# Mutations in a minibinder against an Actinoplanes AbfB domain-containing protein

The target was an AbfB domain-containing protein from Actinoplanes.

Target sequence: MSLSSANAAGRYVTAPGGYVLLTAVGPDDPVAARRQATFQVVAGLNDRTCFSFRSADGRYLRHASWRLRLNPSDGSALFRGDATFCPQAGQPAGSVLLESSNYPGWFLRHRGDELWVDQFDGSPGFRADGSFLVRPALAD

Starting binder, 64 residues: MRRRRAGRRFAEYSPEEKEEIRREAAEIRRRYGDGFDSEEAILKYLKEYYPEDVLEIIIFLNEQ

Modelled complex:
């Protein structure tokens, strides 16, 4: 599946390298670009009632120093916590917020084209930046 | 049909079984009204009955 920003239409969570970015991706883009926005959702490494996001090459979305990254698991409890996200209802309807499992009250949000885990401040702006639409995969 | 989908993932459901989930989501919206309260209740319903497939079912419900 893929994750698009609910407040930045056509922009997806992508991992072209070790850092994750919010990038414009469409169905007519090269397959390599669409694959960088494609993740397998698996049972959360730290909490099976939550989720982890695995790339085709076996790396995981995880926060480190509050920035979202794509890294291989090292098997540690820290990595499992960093890579596990728990959904809450977003705004607009049908979107989700993604809460860090190891830092309750901290959520994935974009800052421009960067993806960060930040403490929820209660504002509509934070909620808008933290709301993601879960969409079908852009690539096989 | 309200039975737990034992051992089956959402992708393995029949179209009729998938539409049962859509009807439950619609019923929750009627009960709580359109807005944030119904979306929270839908998510809670999905977490309780389809814990492994929450995000995939959200995709399905959004595809209308």
């Amino acid at each position: 599946m893929s994750l698009s920003s609910a407040n930045a239409a056509g922009r997806y969570v992508t991992a072209p390298g070790g850092y994750v970015l919010l990038t414009a991706v469409g169905p007519d883009d090269p397959v390599a670009a669409r694959r960088q926005a494609t993740f397998q959702v698996v049972a959360g490494l730290n909490d099976r009632t939550c989720f982890s996001f695995r790339s085709a090459d076996g790396r995981y979305l995880r926060h480190a120093s509050w920035r979202l990254r794509l890294n291989p698991s090292d098997g540690s409890a820290l990595f499992r916590g960093d890579a596990t996200f728990c959904p809450q209802a977003g705004q607009p309807a049908g979107s989700v917020l993604l809460e860090s499992s190891n830092y309750p009250g901290w959520f994935l949000r974009h800052r421009g084209d960067e993806l960060w885990v930040d403490q929820f401040d209660g504002s509509p702006g934070f909620r808008a930046d933290g709301s993601f639409l879960v969409r079908p995969a852009l690539a096989d | 049909m309200r039975r737990r989908r034992a051992g089956r993932r959402f992708a393995e459901y029949s179209p009729e079984e998938k539409e049962e989930i859509r009807r439950e989501a619609a019923e929750i919206r009627r009960r709580y009204g359109d807005g944030f309260d119904s979306e929270e209740a839908i998510l809670k319903y999905l977490k309780e009955y389809y814990p492994e497939d929450v995000l995939e079912i959200i995709i399905f419900l959004n595809e209308q």

All structures and effects on binding described here were computed, not measured.

## 1. L43T + N62A

Binder L43, in helix 2, lay against target Q88, while N62, in helix 3, touched target G94 and hydrogen-bonded to its backbone. This candidate was strongly disfavored by the calculation, and the starting sequence remained the working design. No reliable binding arrangement emerged. Threonine offers less nonpolar surface than leucine, and alanine has no hydrogen-bonding side chain, so either loss may have mattered.

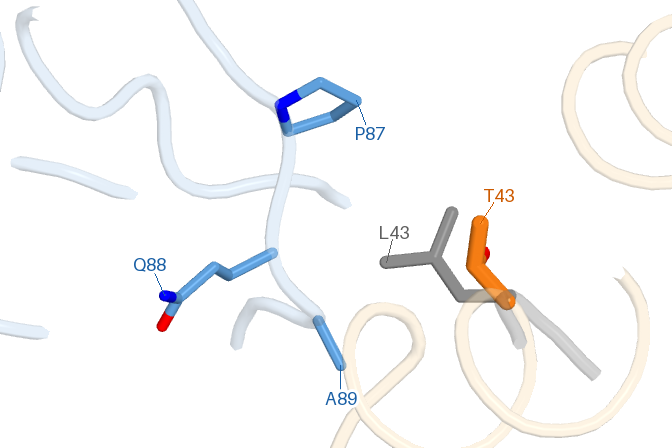
L43T overlaid on the earlier pose near target P87, Q88 and A89, with the old side chain gray, the new one orange and target residues blue. In every panel, a dashed line is a polar contact in that particular model; a bond that most other predictions lack is treated as absent in the text.

## 2. E40D + K47I

In binder helix 2, E40 only grazed target A89, whereas K47 rested on P87 and hydrogen-bonded to its backbone. The pair was predicted to destabilize the complex severely and was dropped. The binder could not be placed with confidence. Isoleucine cannot donate lysine's side-chain hydrogen bond, a plausible cause, though E40D was not tested separately.

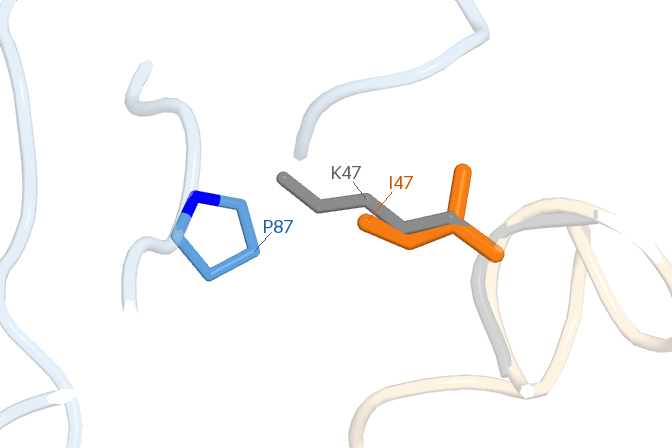
K47I overlaid on the earlier pose beside target P87.

## 3. F36K + E52L

Binder F36, in helix 2, contacted target A89, and the loop residue E52 formed a salt bridge with target R48. The modelled interaction got much weaker, so neither mutation was kept. The binder's position was left uncertain. Replacing an aromatic ring with a charged chain may have spoiled the packing at A89, and leucine could not pair with arginine's charge.

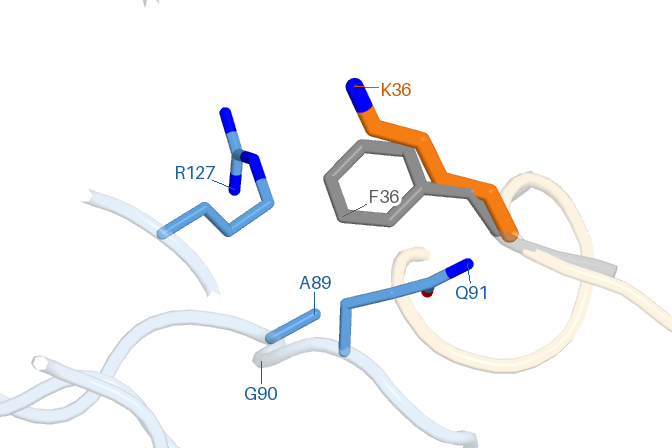
F36K with target A89, G90, Q91 and R127.

## 4. P51Y + V54I

Binder P51, in the loop before helix 3, brushed target F51, and V54, within that helix, packed against the same ring. The calculation heavily disfavored this candidate, and it was set aside. It yielded no dependable pose. Both replacements were larger and might have crowded target F51, while losing proline could also have loosened the loop.

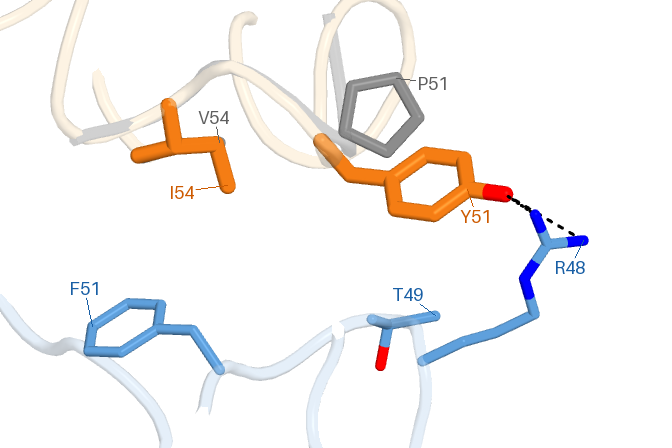
P51Y + V54I with target R48, T49 and F51.

## 5. E40L + L55K

Binder E40 lay at the fringe of target A89, while L55, in helix 3, sat among target M1, V41, F51, F53, P87 and V134. The candidate was predicted to bind far more weakly and was discarded. Its placement was unresolved. Burying lysine's charge among these nonpolar side chains would be costly, making L55K the likelier cause, although it was not isolated.

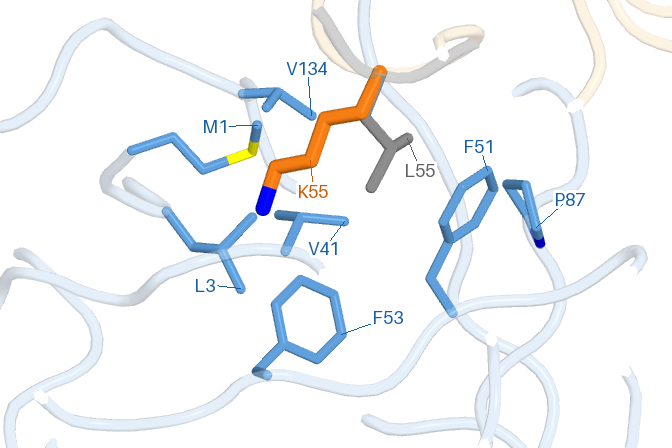
L55K overlaid on the earlier pose among target M1, L3, V41, F51, F53, P87 and V134.

## 6. E39Y

Binder E39, in helix 2, rested against A93 in a target loop. This single mutation was predicted to destabilize the complex greatly, and glutamate stayed. No credible arrangement of the two proteins was found. A bulky, rigid ring may fit poorly beside this loop, where a slender polar chain can adjust its shape.

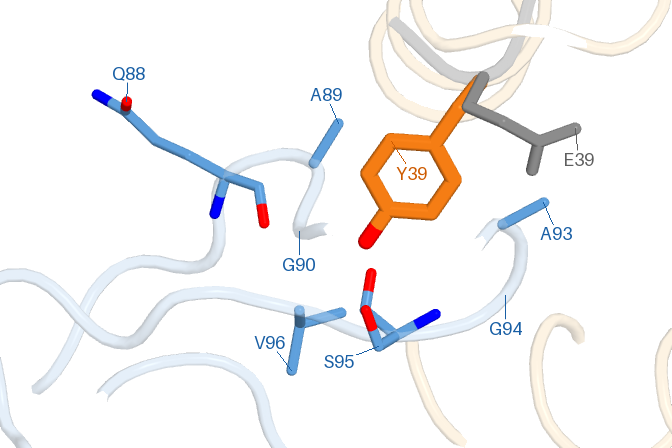
E39Y overlaid on the earlier pose near target Q88 to G90 and A93 to V96.

## 7. L55M

Binder L55 occupied the hydrophobic patch formed by target M1, V41, F51, F53, P87 and V134. With methionine there, the modelled interaction got stronger, and this candidate became the working design. M55 kept V41, F51, F53 and V134 but gave up M1 and P87. Binder I58 now reached target V134, and N62 gained a hydrogen bond to that residue's backbone. Methionine is nonpolar like leucine but unbranched, and its flexibility probably let helix 3 settle better against the target strand.

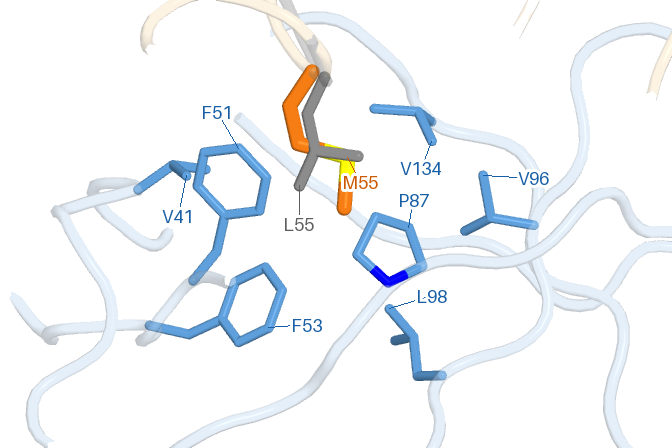
L55M with target V41, F51, F53, P87, V96, L98 and V134.

## 8. E39Q + L43V

Binder E39 touched target A93, and L43 touched Q88. The pair was strongly disfavored by the calculation, leaving the L55M design in place. Q39 still met A93, and V43 contacted both Q88 and A89, but the binder shifted and K47 lost its packing against target P87. The shift may have been costly, though the local contacts did not explain so large a decline.

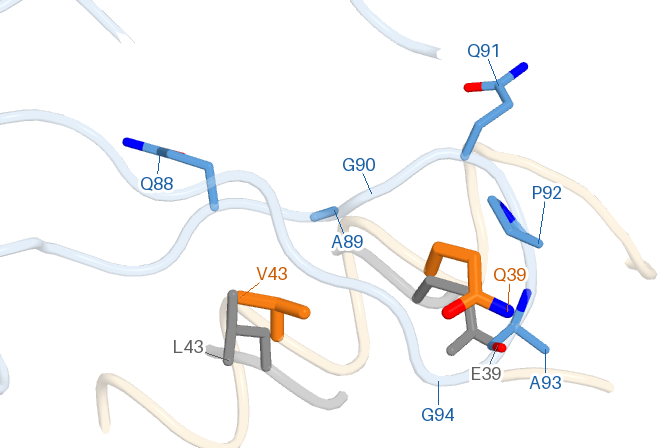
E39Q + L43V with target Q88 through G94.

## 9. I59T + N62Q

In binder helix 3, I59 lay on target V134, R135 and P136, while N62 hydrogen-bonded to the backbones of G94 and V134. This candidate was predicted to bind much more weakly and was not retained. It had no trustworthy pose. Threonine would reduce the hydrophobic cover, and glutamine's extra methylene could push its amide out of register with the target backbone.

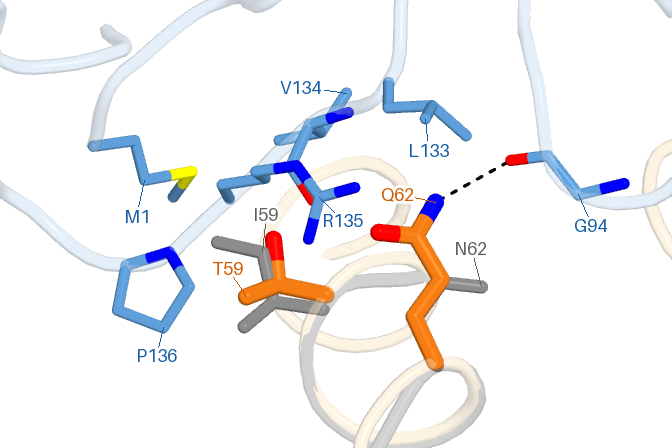
I59T + N62Q with target M1, G94 and L133 through P136.

## 10. S38A + I59L

Binder S38, in helix 2, had no persistent target contact, while I59 met target V134, R135 and P136. The pair was predicted to stabilize the complex, and both mutations joined L55M in the working design. L59 kept those neighbors and added target M1. Binder M55 also regained M1, and F36 reached G90, while A38 stayed off the interface. Leucine's shape may have suited the patch better, but alanine could also have helped by steadying its helix.

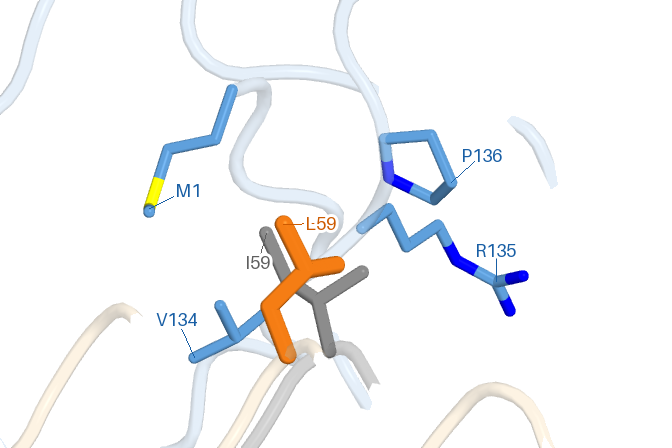
I59L with target M1, V134, R135 and P136.

## 11. Y32F

Binder Y32, in helix 1, made no lasting contact with the target. Predicted binding was essentially unchanged, and the working design kept tyrosine. F32 also stayed clear of the target, so the lost hydroxyl apparently had little role in the interaction.

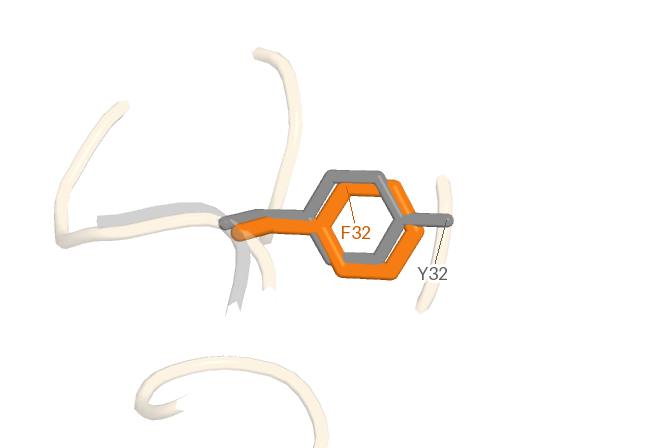
Y32F, with no target residue close enough to be drawn.

## 12. A6D + K47L + N62M

Binder A6 lay in a loop without stable target contact, K47 hydrogen-bonded to the backbone of target P87, and N62 to those of G94 and V134. The modelled interaction weakened sharply, and none of the mutations was carried forward. The binder found no well-defined position. Leucine and methionine could not reproduce the polar side chains they replaced, which seems a likelier explanation than the change at position 6.

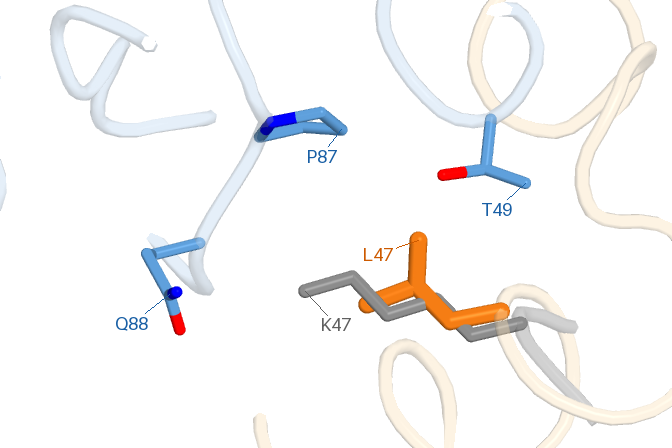
K47L overlaid on the earlier pose near target T49, P87 and Q88.

## 13. E39Q + E52Q

Binder E39 contacted target A93, and E52 was paired with target R48. The calculation rated this candidate about level with the working design, which was kept. Q39 added packing against P92 and a hydrogen bond to the G94 backbone, while Q52 lost the salt bridge and only skimmed R48 and F51. Glutamine can donate a hydrogen bond where charged glutamate cannot, but the new bond brought no evident net gain.

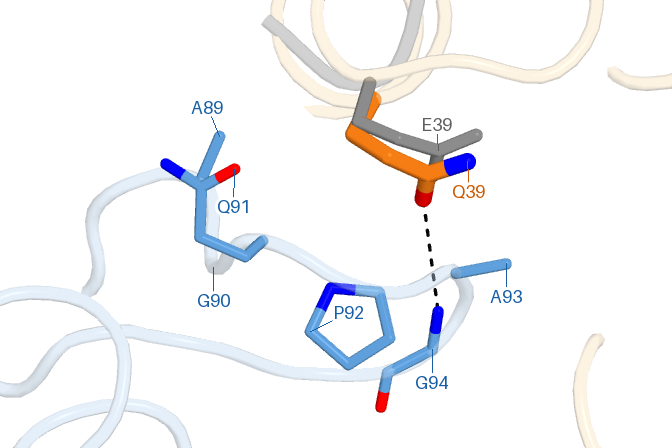
E39Q with target A89 through G94.

## 14. E52Q

This mutation removed only the charge of binder E52, the salt-bridge partner of target R48. The modelled interaction stayed about as strong, and E52 was retained. Q52 again made just glancing contact with R48 and F51. The salt bridge therefore seemed dispensable, perhaps because water competed for it. Comparison with candidate 13 suggested that E39Q had been roughly neutral there too.

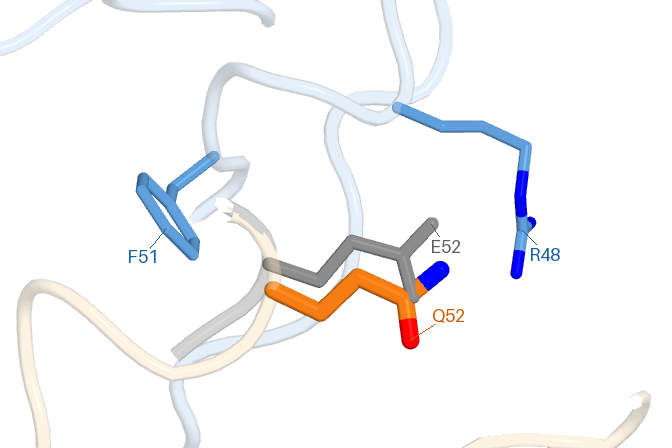
E52Q with target R48 and F51.

## 15. V54A + I58F + L59Y

Along binder helix 3, V54 touched target F51, I58 touched G94 and V134, and L59 touched M1, V134, R135 and P136. The candidate was predicted to bind far more weakly and was abandoned.

A54 scarcely reached F51. F58 left V134 and lay against A89, G94, S95 and V96, while Y59 left M1 and V134, contacted L133, R135 and P136, and hydrogen-bonded to R135. Smaller gains appeared elsewhere, but binder M55 lost target M1, F36 lost G90, and the E52 salt bridge broke. The rings may have disturbed the close fit around V134, although the smaller residue at 54 could share the blame.

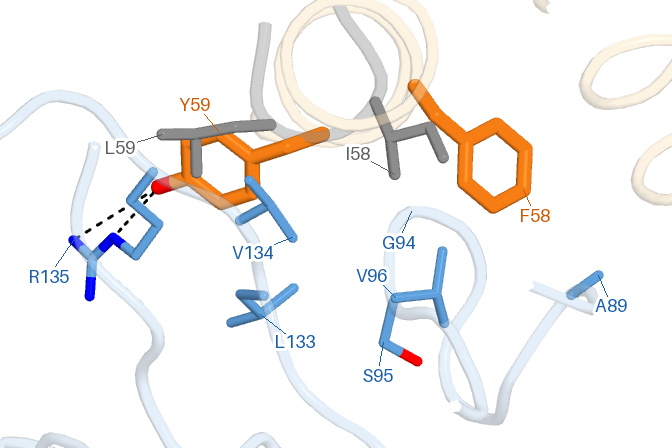
L59Y + I58F, with the old binder overlaid on the new pose, near target A89, G94 to V96 and L133 to R135.

## 16. A6V + K47M + I58F

Binder A6 had no regular target partner, K47 bonded to the backbone of target P87, and I58 lay against G94 and V134. The calculation strongly disfavored the combination, so the working design stood. No convincing pose was obtained. Methionine approximates lysine's shape without its amine, and phenylalanine may have been too bulky beside G94, but their effects could not be separated.

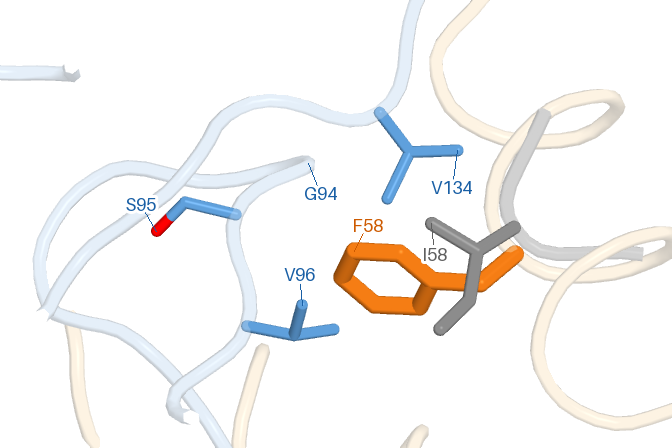
I58F overlaid on the earlier pose near target G94, S95, V96 and V134.

## 17. L59M

Binder L59 covered target M1, V134, R135 and P136. Methionine was predicted to destabilize the complex, and leucine was kept. M59 had the same neighbors, but binder F36 lost target G90, L43 lost A89 and I58 lost G94. Binder E39 gained a hydrogen bond to the G94 backbone and E56 reached M1, evidently without compensating. Leucine's branched shape may have seated the helix better, so the advantage of methionine at 55 did not transfer here.

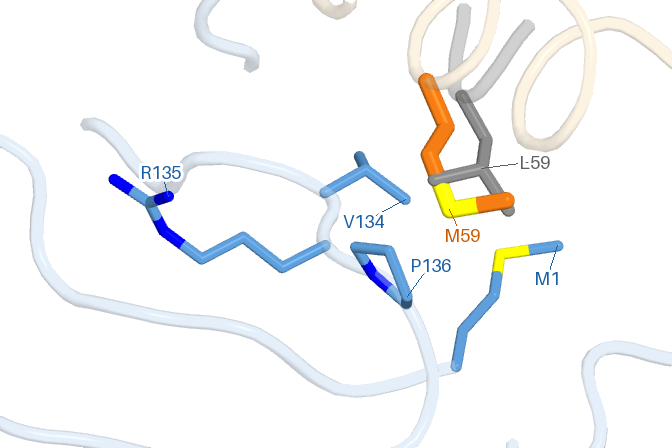
L59M with target M1, V134, R135 and P136.

## 18. E39Q + L43V + F60Y

Binder E39 touched target A93, L43 lay on Q88 and A89, and F60, in helix 3, had no sustained target contact. This candidate was predicted to bind more tightly and became the working design.

Q39 packed against A89, A93 and G94 and hydrogen-bonded to the backbones of G94 and S95. V43 kept Q88 and A89, and Y60 stayed off the interface. Binder F36 gained target Q91, V54 gained P87 and M55 gained V96, while K47 lost its packing on P87 but kept the hydrogen bond.

The smaller valine may have let glutamine approach the target backbone. Yet the same pair was strongly disfavored in candidate 8, which lacked S38A, I59L and F60Y. Its effect apparently depended on the surrounding sequence, and no single mutation could be credited.

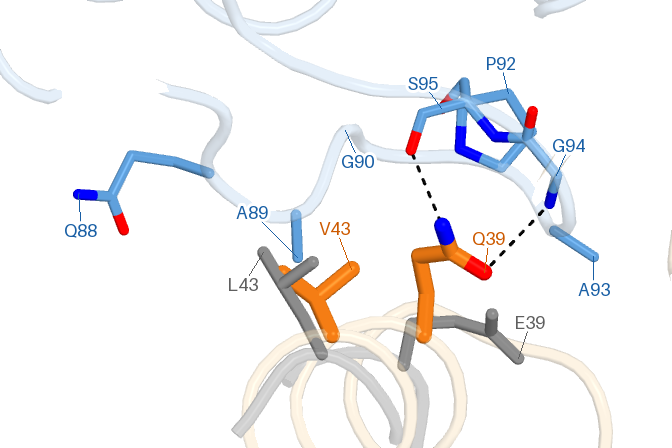
E39Q + L43V with target Q88 to G90 and P92 to S95.

## What the predictions favor for this target

Candidate 18 was the best design overall, carrying S38A + E39Q + L43V + L55M + I59L + F60Y. It was predicted to bind far more tightly than the starting binder, with a confidently modelled interface.

Final sequence: MRRRRAGRRFAEYSPEEKEEIRREAAEIRRRYGDGFDAQEAIVKYLKEYYPEDVMEIILYLNEQ

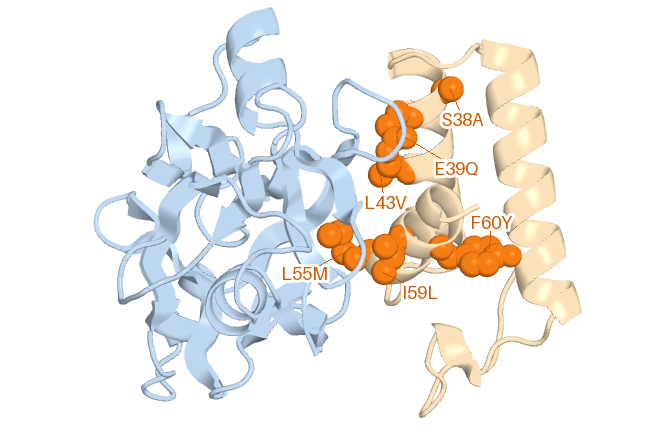
The whole final complex, with the target pale blue, the binder pale orange and side chains that differ from the start shown as orange spheres.

The predictions favored a nonpolar face on binder helix 3 over the target's hydrophobic strands. Its center was M55, against target M1, V41, F51, F53, V96 and V134, and methionine there was the only improvement isolated by a single mutation. Aliphatic residues flanked it: V54 on target F51 and P87, I58 on G94 and V134, and L59 on M1 and V134 to P136.

Around that core, the calculations favored polar side chains able to reach the target backbone: binder K47 to P87, N62 to G94 and V134, and, in the final sequence context, Q39 to G94 and S95. Every candidate that replaced K47 or N62 was strongly disfavored, though each carried other mutations. Binder F36 and V43 supplied nonpolar packing along target Q88 to Q91, while the E52 charge and the Y32 hydroxyl appeared optional.

The clearest substitutions to avoid were tyrosine at binder position 39 and methionine at 59, each disfavored alone. Combined mutations also argued, less directly, against lysine at 36 or 55, aromatic rings at 58 or 59, threonine at 59, and nonpolar replacements at 47 or 62.